Target, a toxin from Rhizobium (possibly a single domain of it): MSYRLTRRAADNIREIYRRGTEIFGEAQAEAYHLHLEYVFELIADNPQISPERTEITPPARVHPAGSHLVIYRLKDNGDVIIIAVPNARADWQDNFG

Starting antibody Fv, numbered sequentially along each chain: VH: QVQLVESGGGLIQPGGSLRLSCAASGFTFRRYAMSWVRQAPGKGLEWVSVIKKNSNTYYADSVKGRFTISRDNSKNTLYLQMNSLRAEDTAVYYCARVLIGIVFKIYWGQGTLVTVSS VL: QSALTQPPSASGSPGQSVTISCTGTSSDVDYIDAVSWYQQHPGKAPKLMIYEASYRASGVPDRFSGSKSGNTASLTVSGLQAEDEADYYCSSYADDVNKIVFGGGTKLTVL

Modelled complex:
């Protein structure tokens, strides 16, 4: 199983790293960046680890990662698409549907 | 303190073999990709190989089939097995810790010299 | 895989600004977003200066800055000092082929 990131997810990850470096320092920002990659790999190995949420349009799966959420869907071939990585406490659903 | 200490360089004849090692400390080794980058005397930087945290390996075309990158996460050590060495493999070889993904950064060791000469 | 192209040399007088370019092909626009810049003094290992095209690494003076436009990343050294005389390399990661790419390097001379 493999995963791909949308441009939106990639931009989310860049901003997380940038702000994490400013607030907590480079070492913590790198540890968090590596943790996000671990979660992406976990999802790729277990694509149905989180249930599909139908209140989102189009439907997507949501998995926690630290203070963020990983929004993803499955392609027909079983590959994972990471759509976005929003802050768990933000109104992230406003950007869907 | 992040440290990368390369060893195993030296003088070898063409066709010979050499194994480079890189001892890593000060970070969670198993979580990073690791790479070898070389620099021939008076020349630029040339990527040689990378090994990802899942142990998938990738090589520059110039070394494919002759060089093998490997890692031992229990010893925090990166290796480069170099076989069928050629004069053009003469270079300083740098061990590199790589943050790979959307954010891309290289942290460099001090390098070890490999000289391939008759 | 696409090459990154740098001028072979650049020069400036103390106190001036110098800009070094790093150009990919037009298909490498996403490459340029991930560009990092490395300074190398003679006999020394490279040192990270700029990552993600524009962010300074820890401990790097603010007279070093990075930018991007189109398929070109740029490193600007302002207030040029003698110790800035070094070789400068841009680098990126080609995720689709899992390869690290380096530019050819630029020798910066302080006049």
């Amino acid at each position: 199983m493999s995963y791909r990131l949308t441009r939106r997810a990639a931009d989310n990850i860049r901003e997380i790293y940038r702000r994490g470096t400013e607030i907590f320092g480079e070492a913590q920002a790198e540890a968090y960046h590596l943790h996000l990659e671990y979660v992406f790999e976990l999802i790729a190995d277990n694509p149905q680890i989180s249930p599909e949420r139908t209140e989102i349009t189009p439907p997507a799966r949501v998995h926690p990662a630290g203070s963020h959420l990983v929004i993803y869907r499955l392609k027909d071939n079983g590959d994972v698409i990471i759509i976005a990585v929003p802050n768990a406490r933000a109104d992230w659903q406003d950007n869907f549907g | 303190q992040v440290q990368l200490v390369e060893s195993g360089g030296g003088l070898i004849q063409p066709g010979g073999s050499l194994r480079l090692s890189c001892a890593a400390s000060g970070f969670t080794f198993r979580r990073y990709a690791m790479s070898w980058v070389r620099q021939a005397p008076g020349k630029g930087l040339e990527w040689v190989s990378v090994i990802k945290k899942n142990s998938n390996t990738y090589y520059a075309d110039s070394v494919k089939g002759r060089f093998t990158i490997s890692r031992d996460n229990s010893k925090n050590t990166l290796y480069l097995q170099m076989n069928s060495l050629r004069a053009e493999d003469t270079a300083v070889y740098y061990c590199a810790r790589v943050l790979i993904g959307i954010v891309f950064k290289i942290y460099w060791g001090q390098g070890t010299l490999v000289t391939v000469s008759s | 895989q696409s090459a990154l192209t740098q001028p072979p040399s650049a020069s400036g007088s103390p106190g001036q600004s110098v800009t070094i370019s790093c150009t990919g092909t037009s298909s490498d626009v996403d490459y340029i977003d991930a560009v990092s810049w490395y300074q190398q003094h003679p006999g020394k290992a490279p040192k990270l200066m700029i990552y993600e095209a524009s962010y300074r690494a820890s401990g790097v003076p603010d007279r070093f800055s990075g930018s991007k436009s189109g398929n070109t990343a740029s490193l600007t050294v302002s207030g040029l000092q003698a110790e800035d005389e070094a070789d400068y390399y841009c680098s990126s990661y080609a995720d689709d082929v899992n390869k690290i790419v380096f530019g050819g390097g630029t020798k910066l001379t302080v006049l």

All structures and outcomes described here came from computation, not from measurement.

## Mutant 1: VL Y51I

VL Y51I was predicted to improve on the starting design. This framework position packed against target Y17 as either tyrosine or isoleucine. VH V103 gained a backbone hydrogen bond to target H33 and VH K105 gained packing with target E30, while VH L99 lost contact with target Y17 and E30. The smaller side chain may have let CDR-H3 settle differently. This mutant became the parent.

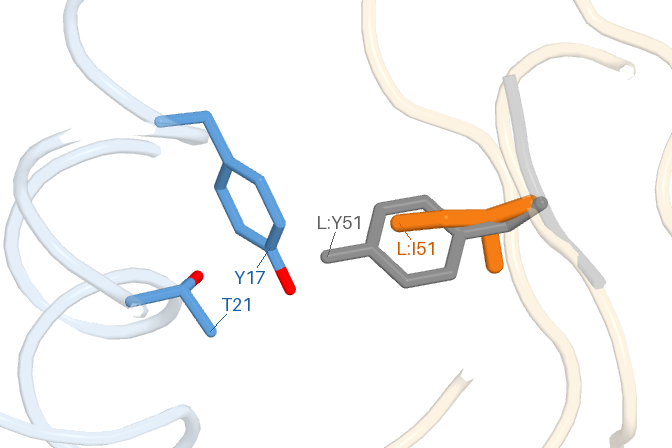
VL Y51I near target Y17 and T21, with the old side chain gray, the new one orange and target residues blue. Throughout, dashed lines are the polar contacts of just the one model drawn; some don't hold up in repeat predictions, and the text doesn't count them.

## Mutant 2: VH L99E, G101S

When VH L99E and G101S were introduced, the modelled complex was far weaker. In the parent's CDR-H3, L99 packed against target L34, and G101 grazed target H33 and E37. The mutant could not be placed reliably. A carboxylate near target L34 and E30 was plausibly unfavorable, but the two mutations were not separated. Both were discarded.

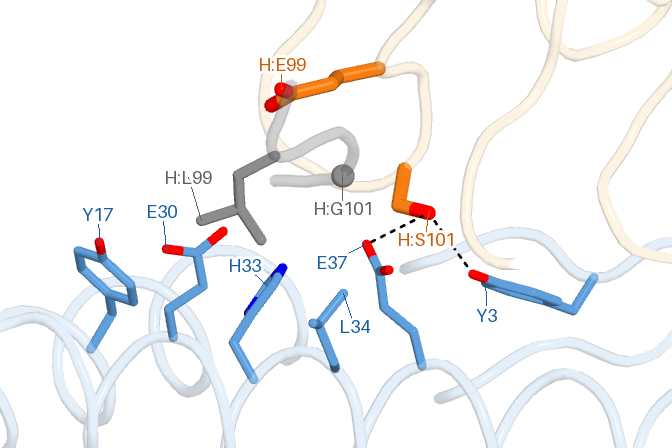
VH L99E and G101S with target Y3, Y17, E30, H33, L34 and E37.

## Mutant 3: VL Y55F

The VL Y55F mutant was predicted to bind about as tightly as the parent. The CDR-L2 ring still lay against target R18 and now also reached T21, suggesting that the hydroxyl was dispensable. The parent was kept.

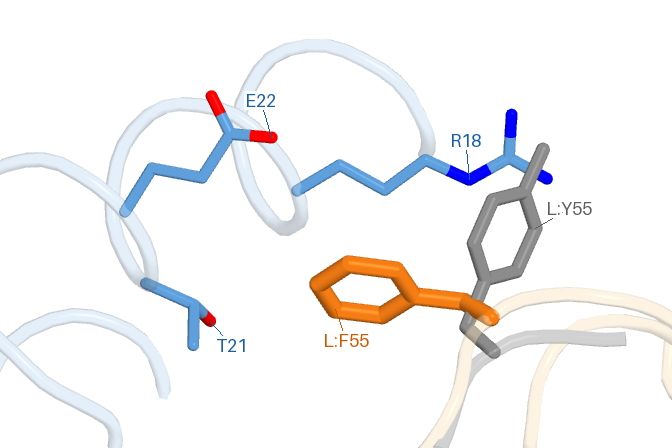
VL Y55F beside target R18, T21 and E22.

## Mutant 4: VH R97S

VH R97S shifted predicted binding downward. The CDR-H3 arginine had formed a salt bridge with target E30, whereas the short, neutral serine made no lasting contact. The VH V103 backbone hydrogen bond to target H33 also disappeared. Gains elsewhere, including a salt bridge from VH K53 to target E37, apparently did not compensate, and R97 was retained.

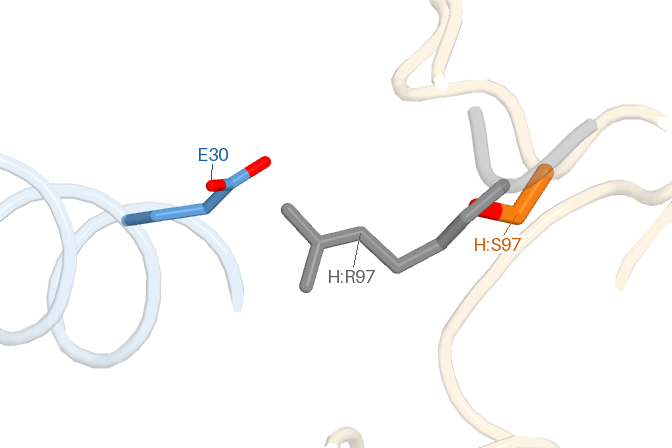
VH R97S with target E30.

## Mutant 5: VH K105R, VL S58Y

Our calculations indicated that VH K105R with VL S58Y strongly disfavored complex formation. K105, in CDR-H3, had hydrogen-bonded to target Y17 and formed salt bridges with E26 and E30; S58, in CDR-L2, lay at the edge of target E26. No dependable binding mode emerged. The positive charge was preserved, so added bulk at either position may have been responsible. Neither mutation was kept.

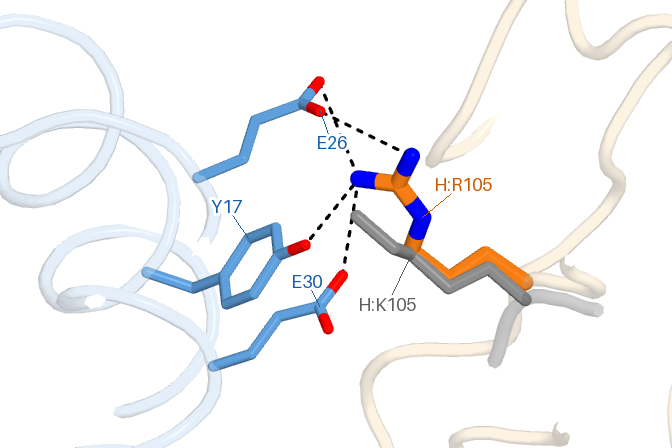
VH K105R among target Y17, E26 and E30.

## Mutant 6: VL D33P, Y55H

The mutant carrying VL D33P and Y55H was probably indistinguishable from the parent in predicted affinity. D33, in CDR-L1, only brushed target R7 and R14 in the parent, and proline held no persistent contact. H55 preserved the packing against target R18 and added T21. Both positions appeared tolerant, and the parent stood.

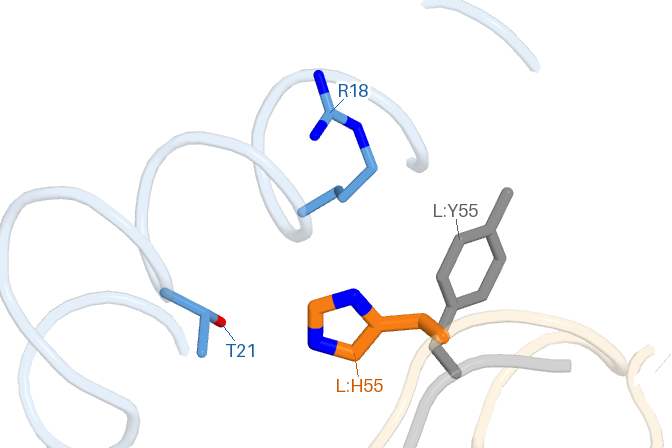
VL Y55H beside target R18 and T21.

## Mutant 7: VH I102K, V103Q

VH I102K with V103Q was a large predicted regression from the parent. In CDR-H3, I102 had nestled among target L5, A10, I13 and R14, while V103 packed against target Y17 and H33. The mutant's position on the target was uncertain. Placing charged and polar groups on this largely hydrophobic patch probably carried a desolvation cost, although their separate effects were unresolved. The pair was rejected.

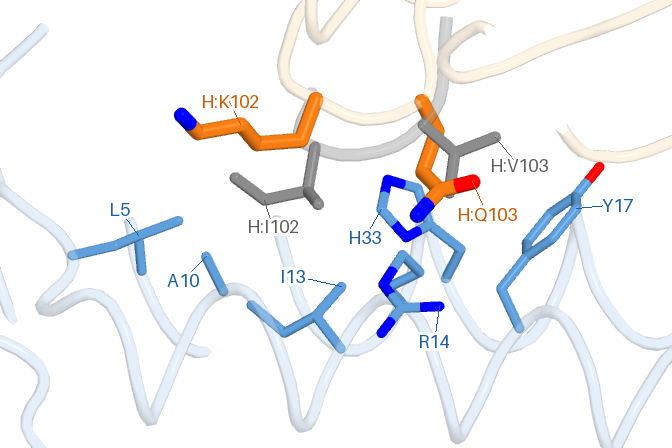
VH I102K and V103Q with target L5, A10, I13, R14, Y17 and H33.

## Mutant 8: VH I100L, V103I

With VH I100L and V103I, the modelled complex was tighter. Position 100 stayed peripheral, with leucine just reaching target E37. I103 lacked valine's backbone hydrogen bond to target H33 but packed against R14 as well as Y17 and H33, and VH L99 regained contact with target E30. Fuller hydrophobic packing was a plausible explanation, though neither mutation was tested alone. Both were carried forward in the new parent.

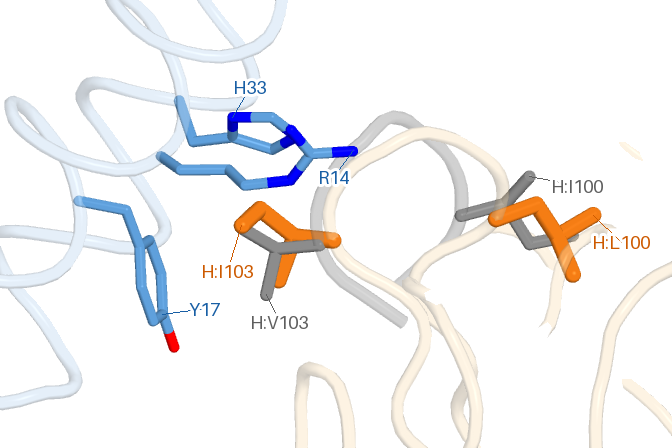
VH I100L and V103I with target R14, Y17 and H33.

## Mutant 9: VH K105Y

The VH K105Y mutant was predicted to bind far less tightly than the parent and could not be positioned with confidence. Lysine had bridged target E26 and E30 while hydrogen-bonding to Y17. A neutral ring could not supply those salt bridges and may also have crowded the site. K105 was retained.

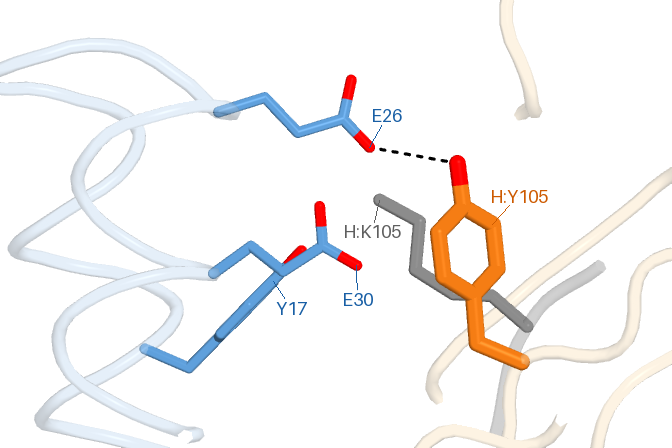
VH K105Y among target Y17, E26 and E30.

## Mutant 10: VH I102V

VH I102V moved predicted binding in neither direction. The shorter valine no longer reached target L5 but still packed against A10, I13 and R14, which seemed sufficient. VH L99 lost contact with target L34, and VL Y55 gained a hydrogen bond to the backbone of target R18. The parent was unchanged.

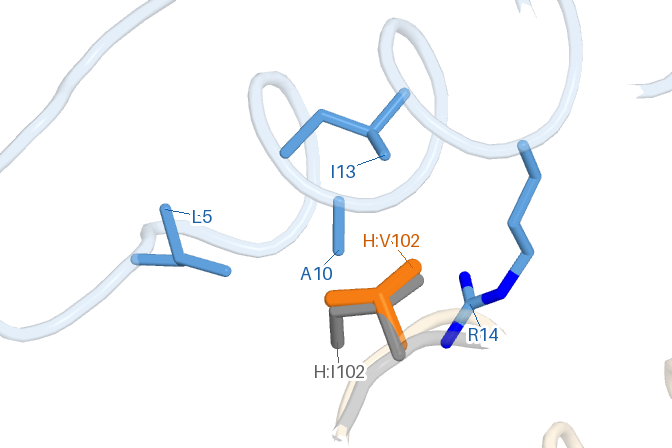
VH I102V with target L5, A10, I13 and R14.

## Mutant 11: VH R31M

Our calculations indicated that VH R31M was neutral toward complex formation. In CDR-H1, methionine packed against target L34, which arginine had only skimmed. Extra hydrophobic contact at this margin evidently added little, and the mutation was not adopted.

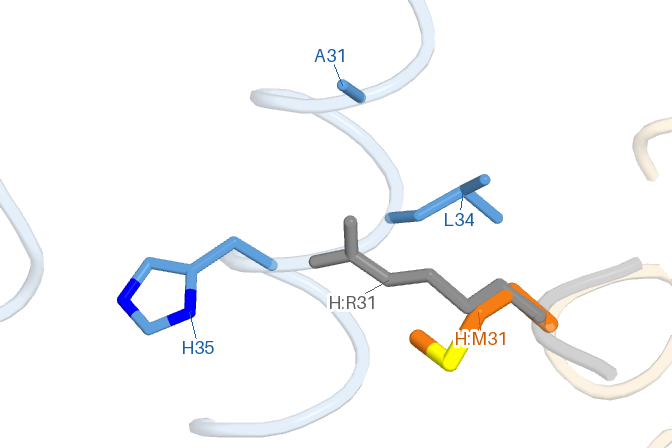
VH R31M near target A31, L34 and H35.

## Mutant 12: VH L99T, I102V

VH L99T with I102V was expected to bind much more loosely than the parent. T99 hydrogen-bonded to target E30 but lost leucine's packing against L34, and VH R97 lost its salt bridge to target E30. V102 again fell short of target L5. Because I102V alone was neutral, L99T was the likely cause, alone or in combination; its hydroxyl may have competed with R97 for the carboxylate. The pair was discarded.

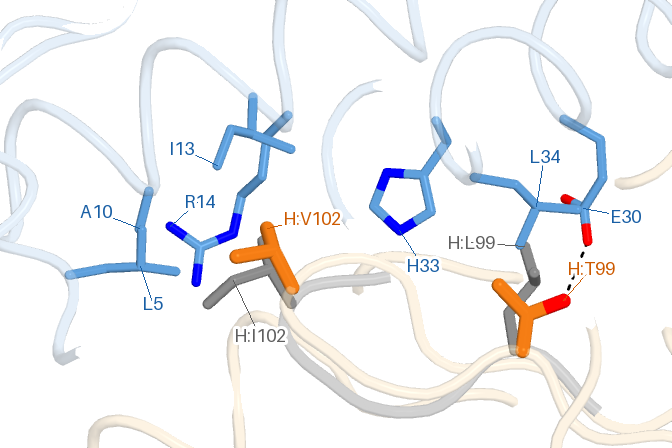
VH L99T and I102V with target L5, A10, I13, R14, E30, H33 and L34.

## Mutant 13: VH K53H

VH K53H was a predicted improvement on the parent. In CDR-H2, a salt bridge to target E41 gave way to a hydrogen bond with the same residue. That exchange did not itself explain the gain, although histidine may be less costly to desolvate and hold in place than lysine. This mutant became the parent.

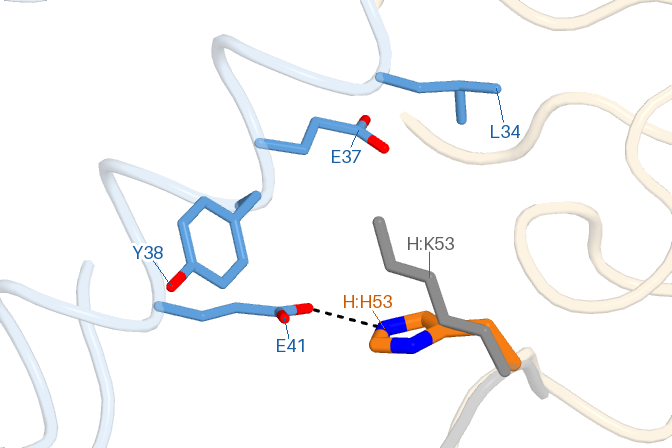
VH K53H near target L34, E37, Y38 and E41.

## Mutant 14: VL Y55R

When VL Y55R was introduced, the modelled complex was about as tight as before. Arginine still packed against target R18 despite their like charges, and VL D30 lost its salt bridge to target R7. As with phenylalanine and histidine, preserved packing at position 55 seemed to suffice. The parent was kept.

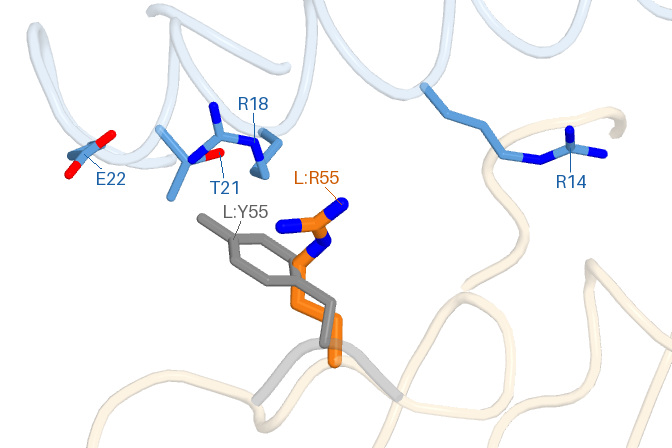
VL Y55R with target R14, R18, T21 and E22.

## Mutant 15: VH R31A, L99I

The mutant with VH R31A and L99I was predicted to bind about as tightly as the parent. Position 31 remained marginal, and I99 packed against target E30 but no longer L34. The salt bridge between VL D30 and target R7 was again absent. Hydrophobic character at VH 99 thus appeared to matter more than the L34 contact itself. Neither mutation was adopted.

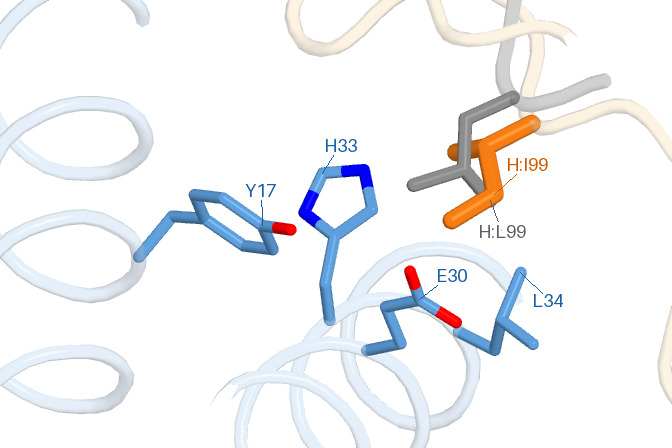
VH L99I with target Y17, E30, H33 and L34.

## Mutant 16: VH I103R

VH I103R sent predicted binding sharply downward. Arginine still packed against target Y17 and H33 but lost R14. Also lost were the VH K105 hydrogen bond to target Y17 and the salt bridges from VH R97 to target E30 and VL D30 to target R7. A long cation near target R14 probably disturbed the surrounding interface. I103 was retained.

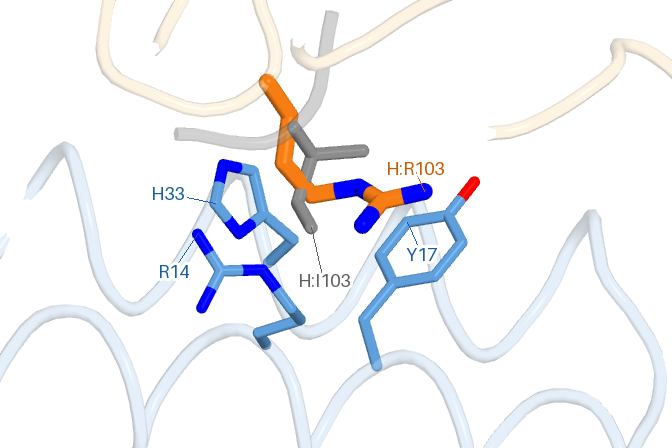
VH I103R with target R14, Y17 and H33.

## Final design and target preferences

Mutant 13 was the best design overall and was predicted to bind far better than the starting Fv. It carried VL Y51I and VH K53H, I100L and V103I.

Final sequence: VH: QVQLVESGGGLIQPGGSLRLSCAASGFTFRRYAMSWVRQAPGKGLEWVSVIKHNSNTYYADSVKGRFTISRDNSKNTLYLQMNSLRAEDTAVYYCARVLLGIIFKIYWGQGTLVTVSS VL: QSALTQPPSASGSPGQSVTISCTGTSSDVDYIDAVSWYQQHPGKAPKLMIIEASYRASGVPDRFSGSKSGNTASLTVSGLQAEDEADYYCSSYADDVNKIVFGGGTKLTVL

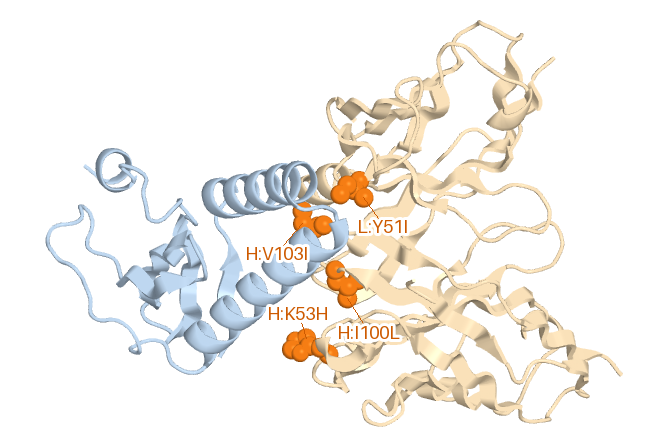
The final complex, with the target pale blue, the binder pale orange and side chains differing from the start as orange spheres.

The predictions favored an aliphatic CDR-H3 against the target's helices: isoleucine or valine at VH 102 for target A10, I13 and R14, isoleucine at VH 103 for target R14, Y17 and H33, and leucine or isoleucine at VH 99 near target E30 and L34. They also favored positive charges alongside, with VH R97 paired to target E30 and VH K105 to target E26 and E30. Isoleucine was preferred to tyrosine at VL 51, against target Y17, and histidine to lysine at VH 53, facing target E41.

VH 31, VL 33 and VL 55 tolerated the substitutions tried, and the salt bridge to target R7 appeared expendable. The changes to avoid, according to the predictions, were polar or charged side chains at VH 99, 102 and 103 and replacement of VH R97 or K105, with the caveat that several were tested only in pairs.